# A helical minibinder against a bacterial copper-binding protein

The target, a copper-binding protein from Pseudomonadota (possibly one domain of it): MKKILWLGLIGFLSMGLTGASVAQEPPVSATGVVQQVKPEQQKVKIDHDPIPALGWPAMSMYFRVKDKTVLEGVSPGDKVRFEMKKDAKGLAITRIEKAAK

The starting binder: DEFRDFKNLFRQIIRAMAFYMQERLRRLRERAERGDPEARKEYRQLEFMFDFMRSQFNDDPDEDDLEQFFQFFGMFNYRFERLLKLIEAQ

Backbone model:
């Protein structure tokens, strides 16, 4: 029963913008060119193309990844398509695929 | 030493700014969700921007993370004003 109180407290503290709906939101897809991969810090720098769904211009940004396995096979210079989702820590890349062609 | 103390203070300021931005946006959630589709879209876009910025503080942020935060802080405020205008137009 004390675990329910702790879960309630954690839920309250993370009640910000994402409430209970984090898992239900569709992912946001984007494309770009990988610039730097930092697996131990679970982040990747991508020169991404504009992301109209977010209203973001082309930028060079570090993105947090969900876990290191997302970065397997990903190298600087790769042209990629990637997906982002909300989780308890914020926004994270959940999948990276090398682009055909 | 003085450089490390300054960096720690700066990080605390950034965290406070992030909490302020979160609170500002949270106060508009109900109005944005009741708004027209453009207001809901703009609110969702601001949520992603905030979640992107917030992810910079789940790990010990470095200089690149702090620089990115300031870029997004400017963009966030610009987009926040757009949301206010959309809500007021309802």
């Amino acid at each position: 029963m004390k675990k329910i109180l702790w879960l309630g407290l954690i839920g309250f503290l993370s009640m910000g913008l994402t409430g209970a709906s984090v898992a239900q939101e569709p992912p946001v897809s984007a494309t770009g060119v990988v610039q730097q991969v930092k697996p131990e810090q679970q982040k990747v720098k991508i020169d991404h193309d504009p992301i109209p769904a977010l209203g973001w211009p082309a930028m060079s940004m570090y993105f947090r990844v969900k876990d290191k396995t997302v970065l397997e096979g990903v190298s600087p210079g790769d042209k990629v398509r990637f997906e982002m989702k909300k989780d308890a820590k914020g926004l994270a890349i959940t999948r990276i695929e090398k682009a055909a062609k | 030493d003085e450089f490390r103390d300054f960096k720690n203070l700066f990080r605390q300021i950034i965290r406070a700014m992030a909490f302020y931005m979160q609170e500002r946006l949270r106060r508009l959630r109900e109005r944005a969700e009741r708004g027209d589709p453009e207001a809901r879209k703009e609110y969702r876009q601001l949520e992603f921007m905030f979640d992107f910025m917030r992810s910079q503080f789940n790990d010990d942020p470095d200089e690149d993370d702090l620089e990115q935060f300031f870029q997004f802080f400017g963009m966030f405020n610009y987009r926040f004003e757009r949301l206010l205008k959309l809500i007021e137009a309802q």

The site combined a hydrophobic surface, including the target's Val28, Leu54, Trp56, Met61, Phe63 and Leu91, with a basic rim carrying Lys43, Lys45 and Lys86. The binder approached it mainly through helices 2 and 3. All structures and binding effects described here were computed, and none was measured.

## Helix 2 and its flanking helices

The first mutant combined p.Arg26Leu, p.Arg29Asn, p.Gln45Leu and p.Asp51Tyr, and was predicted to bind more weakly than the starting design. Binder Tyr51 kept its backbone hydrogen bond to target Leu91 but lost the salt bridge to Lys86. Binder Leu45 could not reproduce glutamine's hydrogen bond to the backbone of target Ala53, and the pose shifted. Either polar loss may have contributed.

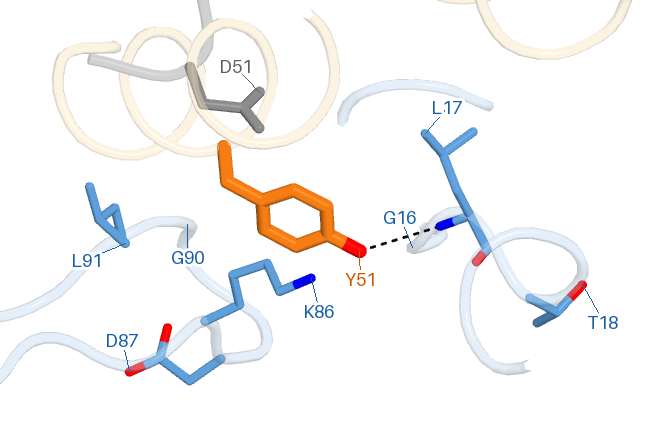
The p.Asp51Tyr mutation, with the old side chain gray, the new one orange and target residues, including Lys86, Gly90 and Leu91, blue. These views use one predicted model apiece and draw its polar contacts as dashes; the text follows the consensus of the predictions, so the two can differ.

With p.Gln22Lys, p.Phe48Leu, p.Met49Leu and p.Phe50Tyr, predicted binding was about the same. Binder positions 22 and 50 let go of target Gly16 and Leu17. Binder Leu48 still lay against target Val28 and Leu54, adding Ala53 while losing Lys86 and Leu91. New contacts elsewhere may have offset the losses.

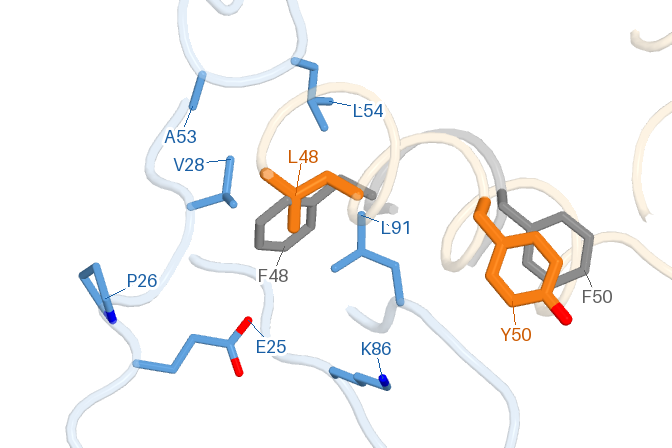
The p.Phe48Leu and p.Phe50Tyr mutations, with target Val28, Ala53 and Leu54.

The p.Ser55Thr, p.Asp62Asn, p.Gln68Glu and p.Phe72Leu mutant looked like a step backward in the model. Binder Thr55 gained contacts with target Arg64 and Leu91, but the smaller Leu72 lost target Trp56 and Met59, and binder Glu68 stopped resting against target Tyr62. The pose moved, and no single mutation could be blamed.

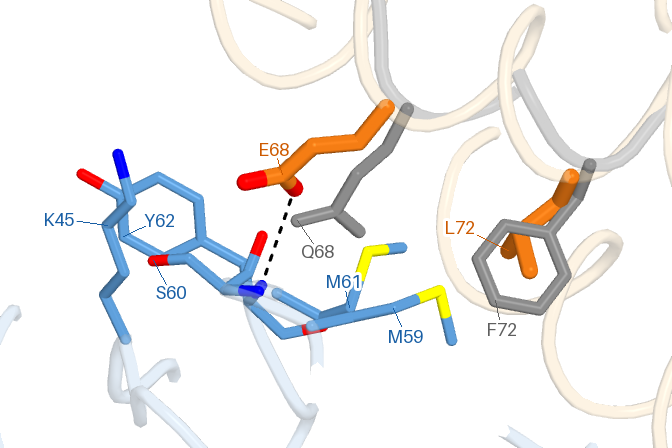
The p.Gln68Glu and p.Phe72Leu mutations beside target Met59, Met61 and Tyr62, with the old binder superposed on the new pose.

Next came p.Arg44Tyr, p.Phe48Leu and p.Arg79Gln, and the computed outcome was a decline. The mutant could not be placed reliably. Binder Arg79 had donated a hydrogen bond to the backbone of target Leu54, which a shorter glutamine might not reach, but that remained conjecture.

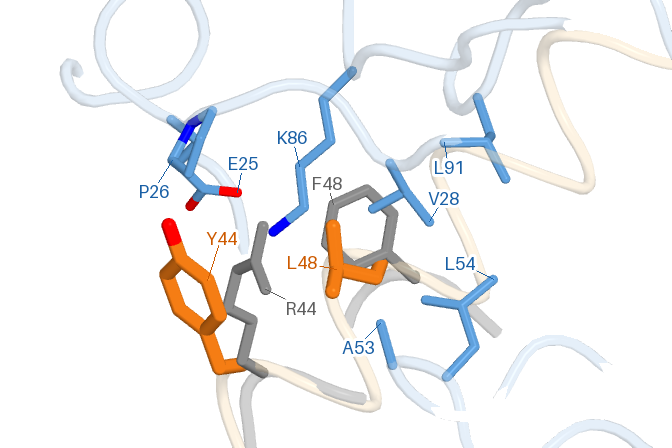
The p.Phe48Leu and p.Arg44Tyr mutations, superposed on the earlier pose near target Glu25, Val28 and Leu54.

The binder was then changed by p.Asp51Val alone, which impaired predicted binding. Again no dependable pose emerged. Binder Asp51 had paired with target Lys86 and bonded, backbone to backbone, with Leu91. Valine is nonpolar and β-branched, probably a poor match for a helical position beside a lysine.

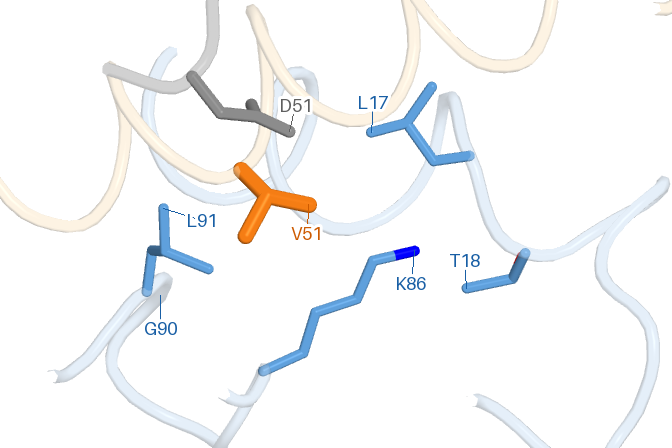
The p.Asp51Val mutation, with target Lys86, Gly90 and Leu91.

## Helix 3 and the turn leading into it

Checked in silico, p.Asp64Glu looked like an upgrade. The binder's aspartate had only grazed target Tyr62. In a shifted pose, the glutamate lay against that tyrosine, hydrogen-bonded to it, and formed salt bridges with target Lys38 and Lys45. One extra methylene apparently brought the carboxylate within reach of the rim. This mutant became the best design so far.

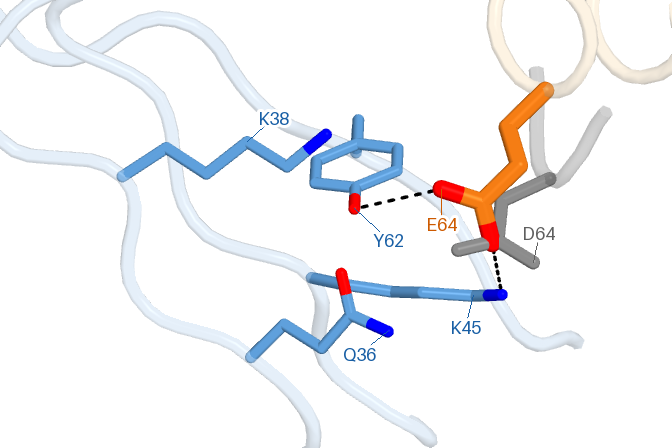
The p.Asp64Glu mutation, with target Lys38, Lys45 and Tyr62.

Against that design, the mutant with p.Ala39Ile, p.Phe48Leu, p.Asp65Glu and p.Phe72Leu was predicted to bind more tightly. Binder Glu65 preserved the salt bridge to target Lys43, and binder Ile39 made no lasting contact. The leucines covered less than the phenylalanines had, with Leu48 keeping target Val28 and Leu54, and Leu72 keeping Trp56 and Met61. The pose shifted, and binder Ser55 gained a backbone hydrogen bond to target Arg64. Both leucines had appeared in weaker mutants, so any benefit probably depended on context. All four mutations were carried forward.

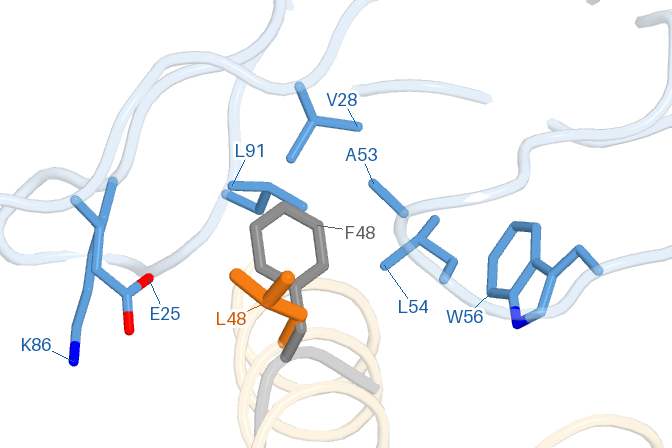
The p.Phe48Leu mutation, with target Val28, Leu54, Lys86 and Leu91.

The p.Ala18Leu, p.Ser55Gly and p.Asp62Ser mutant looked like a further improvement in the model. The contacts did not explain why. Binder Gly55 kept the backbone bonds to target Arg64 and Lys89 but lost serine's contacts with Gly90 and Leu91. Binder Ser62 gave up a salt bridge to target Lys38, and binder Leu18 stayed off the interface. All three joined the best design so far.

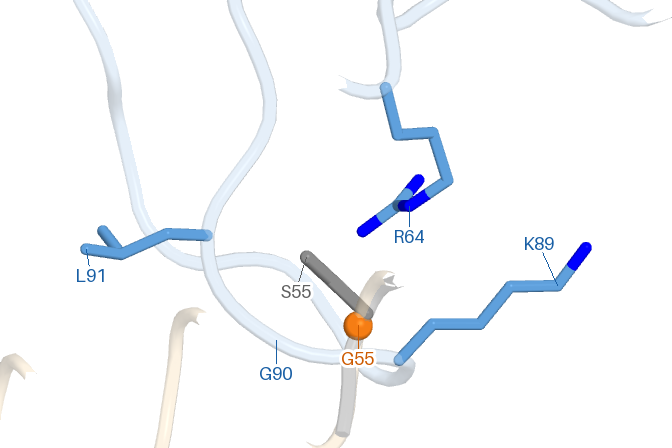
The p.Ser55Gly mutation, with target Arg64, Lys89, Gly90 and Leu91.

## The hydrophobic centre and the binder's periphery

For p.Leu48Phe, p.Phe52Leu and p.Glu65Asp together, the computed outcome was a steep decline. Binder Leu52 touched the same target residues as the phenylalanine (Trp56, Phe63, Met84 and Leu91), though perhaps filling the space less well. Binder Phe48 lost target Val28, while Asp65 retained its salt bridge to target Lys43. Binder Arg44 also lost its pairing with target Glu25.

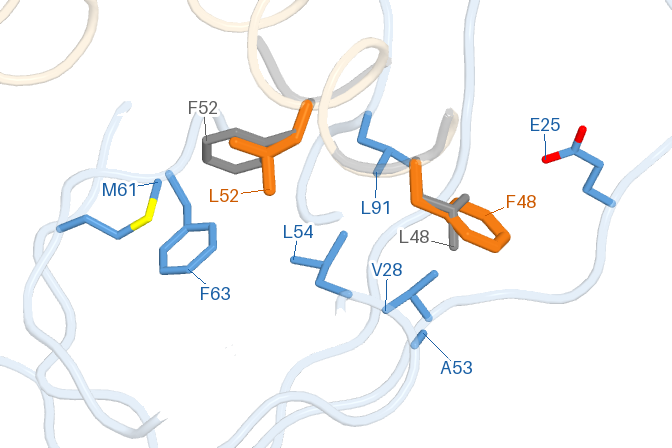
The p.Phe52Leu and p.Leu48Phe mutations near target Val28, Leu54, Phe63 and Leu91, with the old binder superposed on the new pose.

The single change p.Asp51Glu had no net effect on predicted binding. The binder's glutamate still touched target Lys86 and kept the backbone bond to Leu91, but the salt bridge disappeared. That ion pair therefore seemed dispensable, at least while the side chain remained acidic. Aspartate stayed.

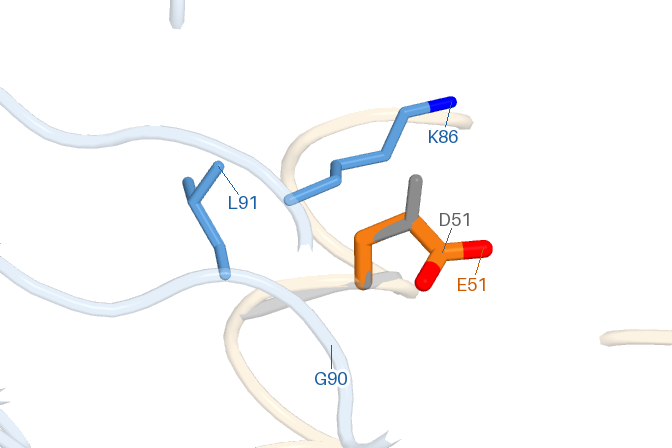
The p.Asp51Glu mutation, with target Lys86, Gly90 and Leu91.

Modelled together, p.Gln45Leu, p.Leu48Val, p.Phe52Thr and p.Met75Asn looked like a downgrade. Binder Thr52 no longer reached target Phe63 or Met84, Val48 lost target Val28, and Leu45 lost the hydrogen bond to target Pro52's backbone. Binder Asn75 traded target Met59 for Gly55 and Pro57. The pose shifted and binder Asp51 lost its backbone bond, suggesting that the smaller side chains seated helix 2 poorly.

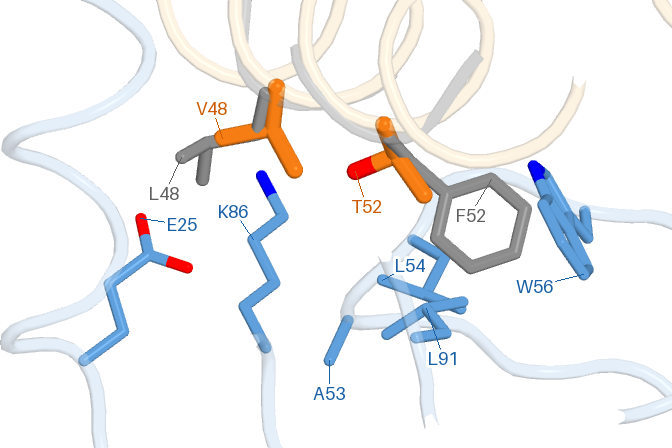
The p.Phe52Thr and p.Leu48Val mutations near target Leu54, Trp56 and Leu91, with the old binder superposed on the new pose.

The p.Asp1Ser mutant and the best design so far were predicted to bind about equally. Neither residue at the binder's N-terminus engaged the target, and the mutation was not kept.

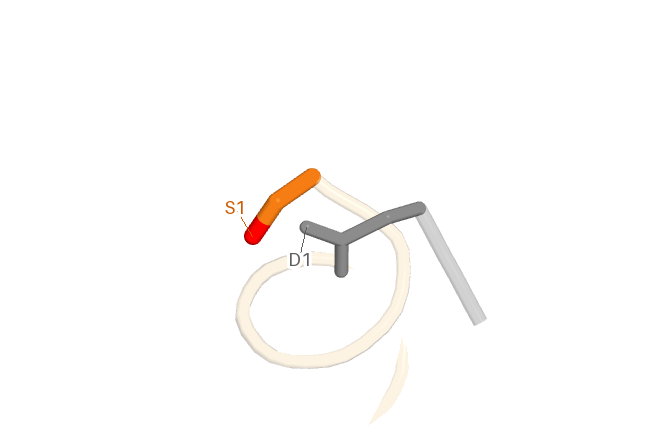
The p.Asp1Ser mutation, with no target residue near enough to draw.

The p.Leu48Met, p.Phe52Met, p.Arg54Tyr and p.Gln68Val mutant looked like a large step backward in the model. Binder Met52 kept the phenylalanine's neighbours, while Met48 exchanged target Val28 for Glu25 and Ala53. The polar losses were clearer. Binder Tyr54 lacked arginine's hydrogen bonds to the backbone of target Ala88 and Lys89, and binder Val68 could not bond to the backbone of target Tyr62. Those losses and the missing ring at binder position 52 may all have mattered.

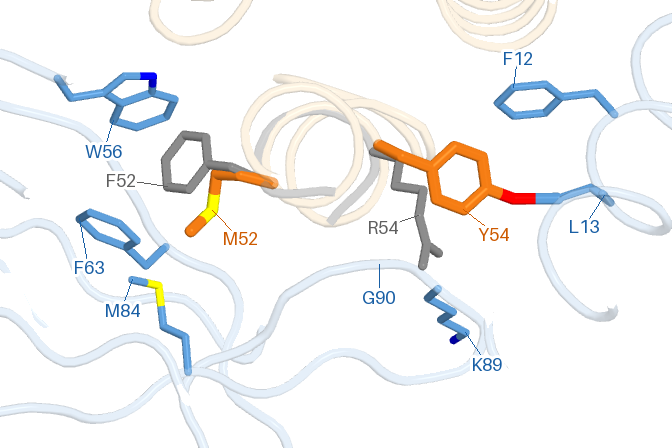
The p.Phe52Met and p.Arg54Tyr mutations near target Trp56, Phe63 and Lys89, with the old binder superposed on the new pose.

With p.Met49Leu, the computed outcome was essentially no change. The binder's leucine settled against target Trp56, which methionine had only brushed. However, binder Leu72 lost Trp56 and binder Phe52 lost target Met84, so packing seemed merely redistributed. Methionine stayed.

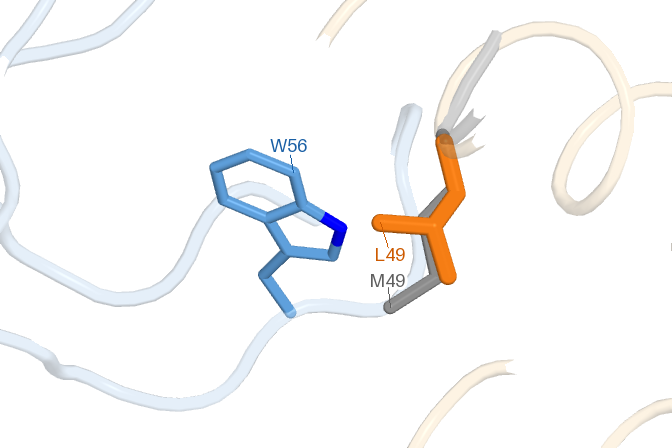
The p.Met49Leu mutation beside target Trp56, with the old binder superposed on the new pose.

Changing the binder by p.Lys85Arg likewise left predicted binding about where it was. The swap conserved charge at a helix 3 position with no stable target contact, and was not retained.

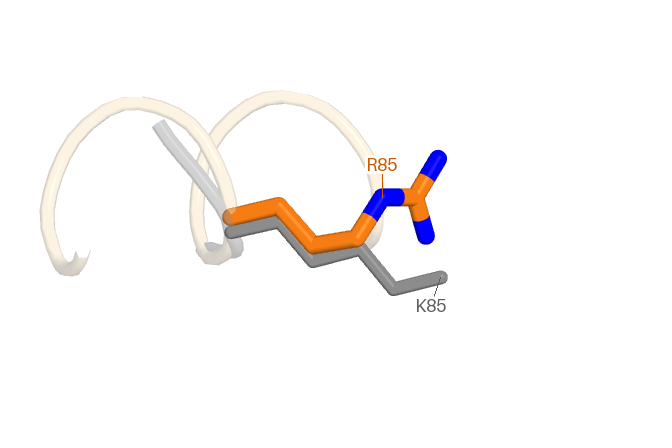
The p.Lys85Arg mutation, with no target residue within drawing range.

## The end of helix 2 and the adjoining pocket

In silico, p.Gly55Ala looked like a wash. Binder Ala55 kept the backbone bonds to target Arg64 and Lys89 and added contact with Gly90 and Leu91, while binder Phe52 lost target Met84. There was apparently room for a methyl group but little reward for it, and glycine stayed.

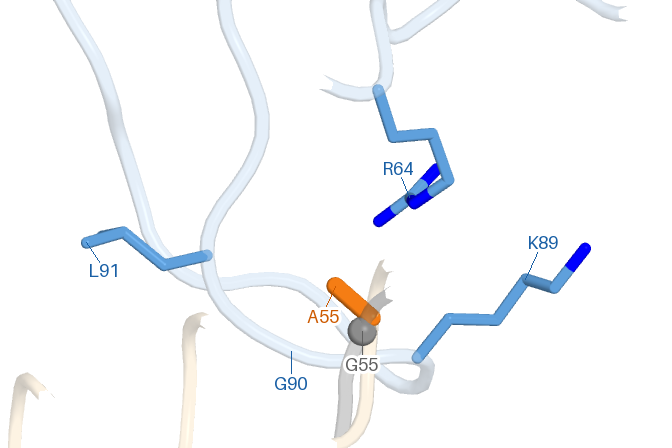
The p.Gly55Ala mutation, with target Arg64, Lys89, Gly90 and Leu91.

The mutant with p.Leu48Val, p.Phe52Leu, p.Gln56Leu and p.Glu64Pro was predicted to bind more weakly. Binder Pro64 forfeited the salt bridge to target Lys45 and the hydrogen bond to Tyr62, a plausible cost given the earlier gain from glutamate. In the shifted pose, binder Val48 lost target Val28, and binder Leu52 swapped target Met84 for Met61. Binder Leu56 kept its backbone bond to target Lys43.

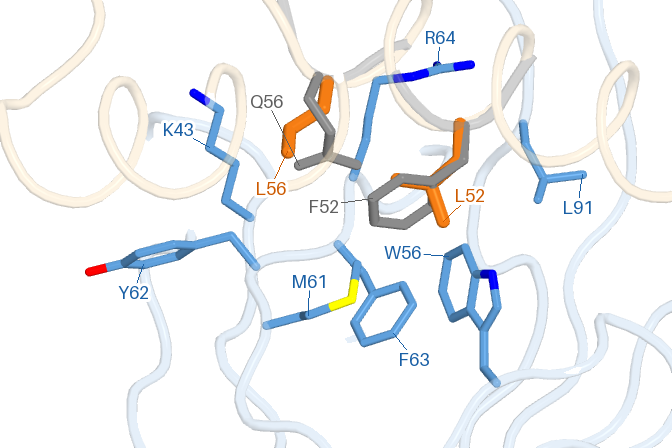
The p.Phe52Leu and p.Gln56Leu mutations near target Trp56, Tyr62 and Phe63, with the old binder superposed on the new pose.

The p.Asp51Met, p.Phe52Arg, p.Gln56Asp and p.Met75Phe mutant looked far worse in the model. No trustworthy pose was found. Arginine at binder position 52 would put a charge among target Trp56, Phe63, Met84 and Leu91, a likely penalty, and the acid facing target Lys86 was gone too.

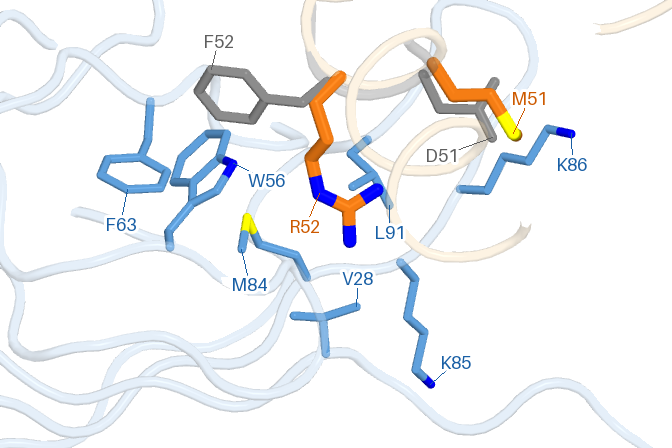
The p.Phe52Arg and p.Asp51Met mutations, superposed on the earlier pose near target Trp56, Phe63 and Lys86.

For p.Leu48Gln, p.Phe52His, p.Gln56Ser and p.Glu64Lys, the computed outcome was a severe decline. The binder's position was again uncertain. Presumably the polar residues at binder positions 48 and 52 suited the hydrophobic surface poorly, while binder Lys64 would have faced the like charge of target Lys45.

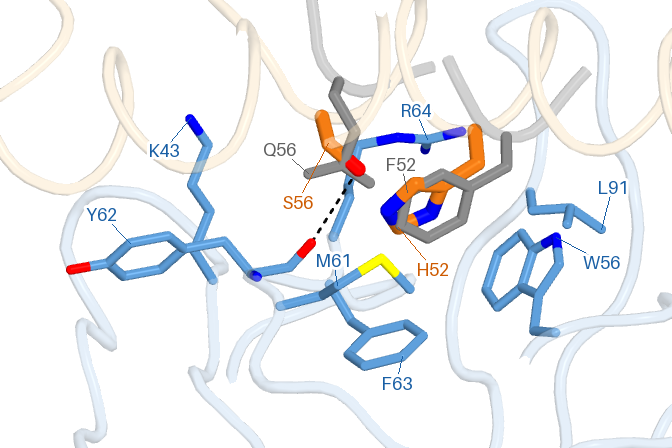
The p.Phe52His and p.Gln56Ser mutations, with target Lys43, Trp56, Phe63 and Leu91.

## The assembled interface

The best design overall carried p.Ala18Leu, p.Ala39Ile, p.Phe48Leu, p.Ser55Gly, p.Asp62Ser, p.Asp64Glu, p.Asp65Glu and p.Phe72Leu. It was predicted to bind far better than the start, with a confidently modelled interface.

Its sequence: DEFRDFKNLFRQIIRAMLFYMQERLRRLRERAERGDPEIRKEYRQLELMFDFMRGQFNDDPSEEELEQFFQLFGMFNYRFERLLKLIEAQ

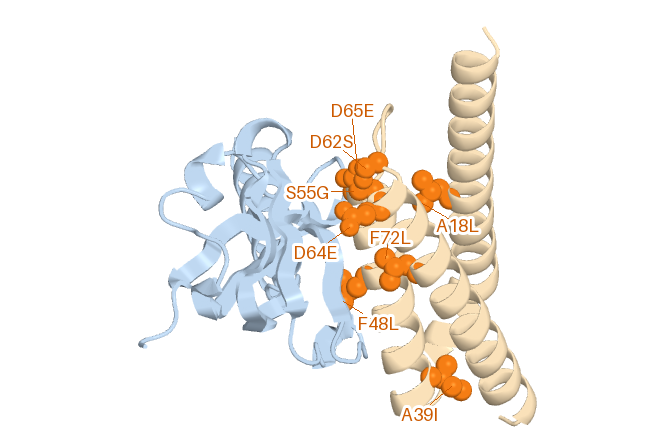
The final complex, with the target pale blue, the binder pale orange and side chains differing from the start as orange spheres.

The predictions favored a hydrophobic centre built on binder Phe52, among target Trp56, Phe63, Met84 and Leu91. Every mutant replacing it fared worse, though none changed it alone. Beside it, the preferred design placed Leu48 against target Val28 and Leu54, Leu72 against Trp56 and Met61, and Met75 against Met59.

At the rim, the predictions favored acids on the binder: Glu64 reaching target Lys45 and Tyr62, Glu65 facing Lys43, and aspartate or glutamate at position 51 beside Lys86. Glutamate at 64 was the only gain traced to a single mutation. Glycine or alanine suited binder position 55, whose backbone did the bonding, and the binder's Gln45, Arg54, Gln68 and Arg79 supplied hydrogen bonds to target backbone.

The modelled results argued against nonpolar residues at binder position 51. More tentatively, since these changes came in groups, they also disfavored small or polar residues at 48 and 52, losing the acid at 64, and removing those hydrogen-bonding side chains.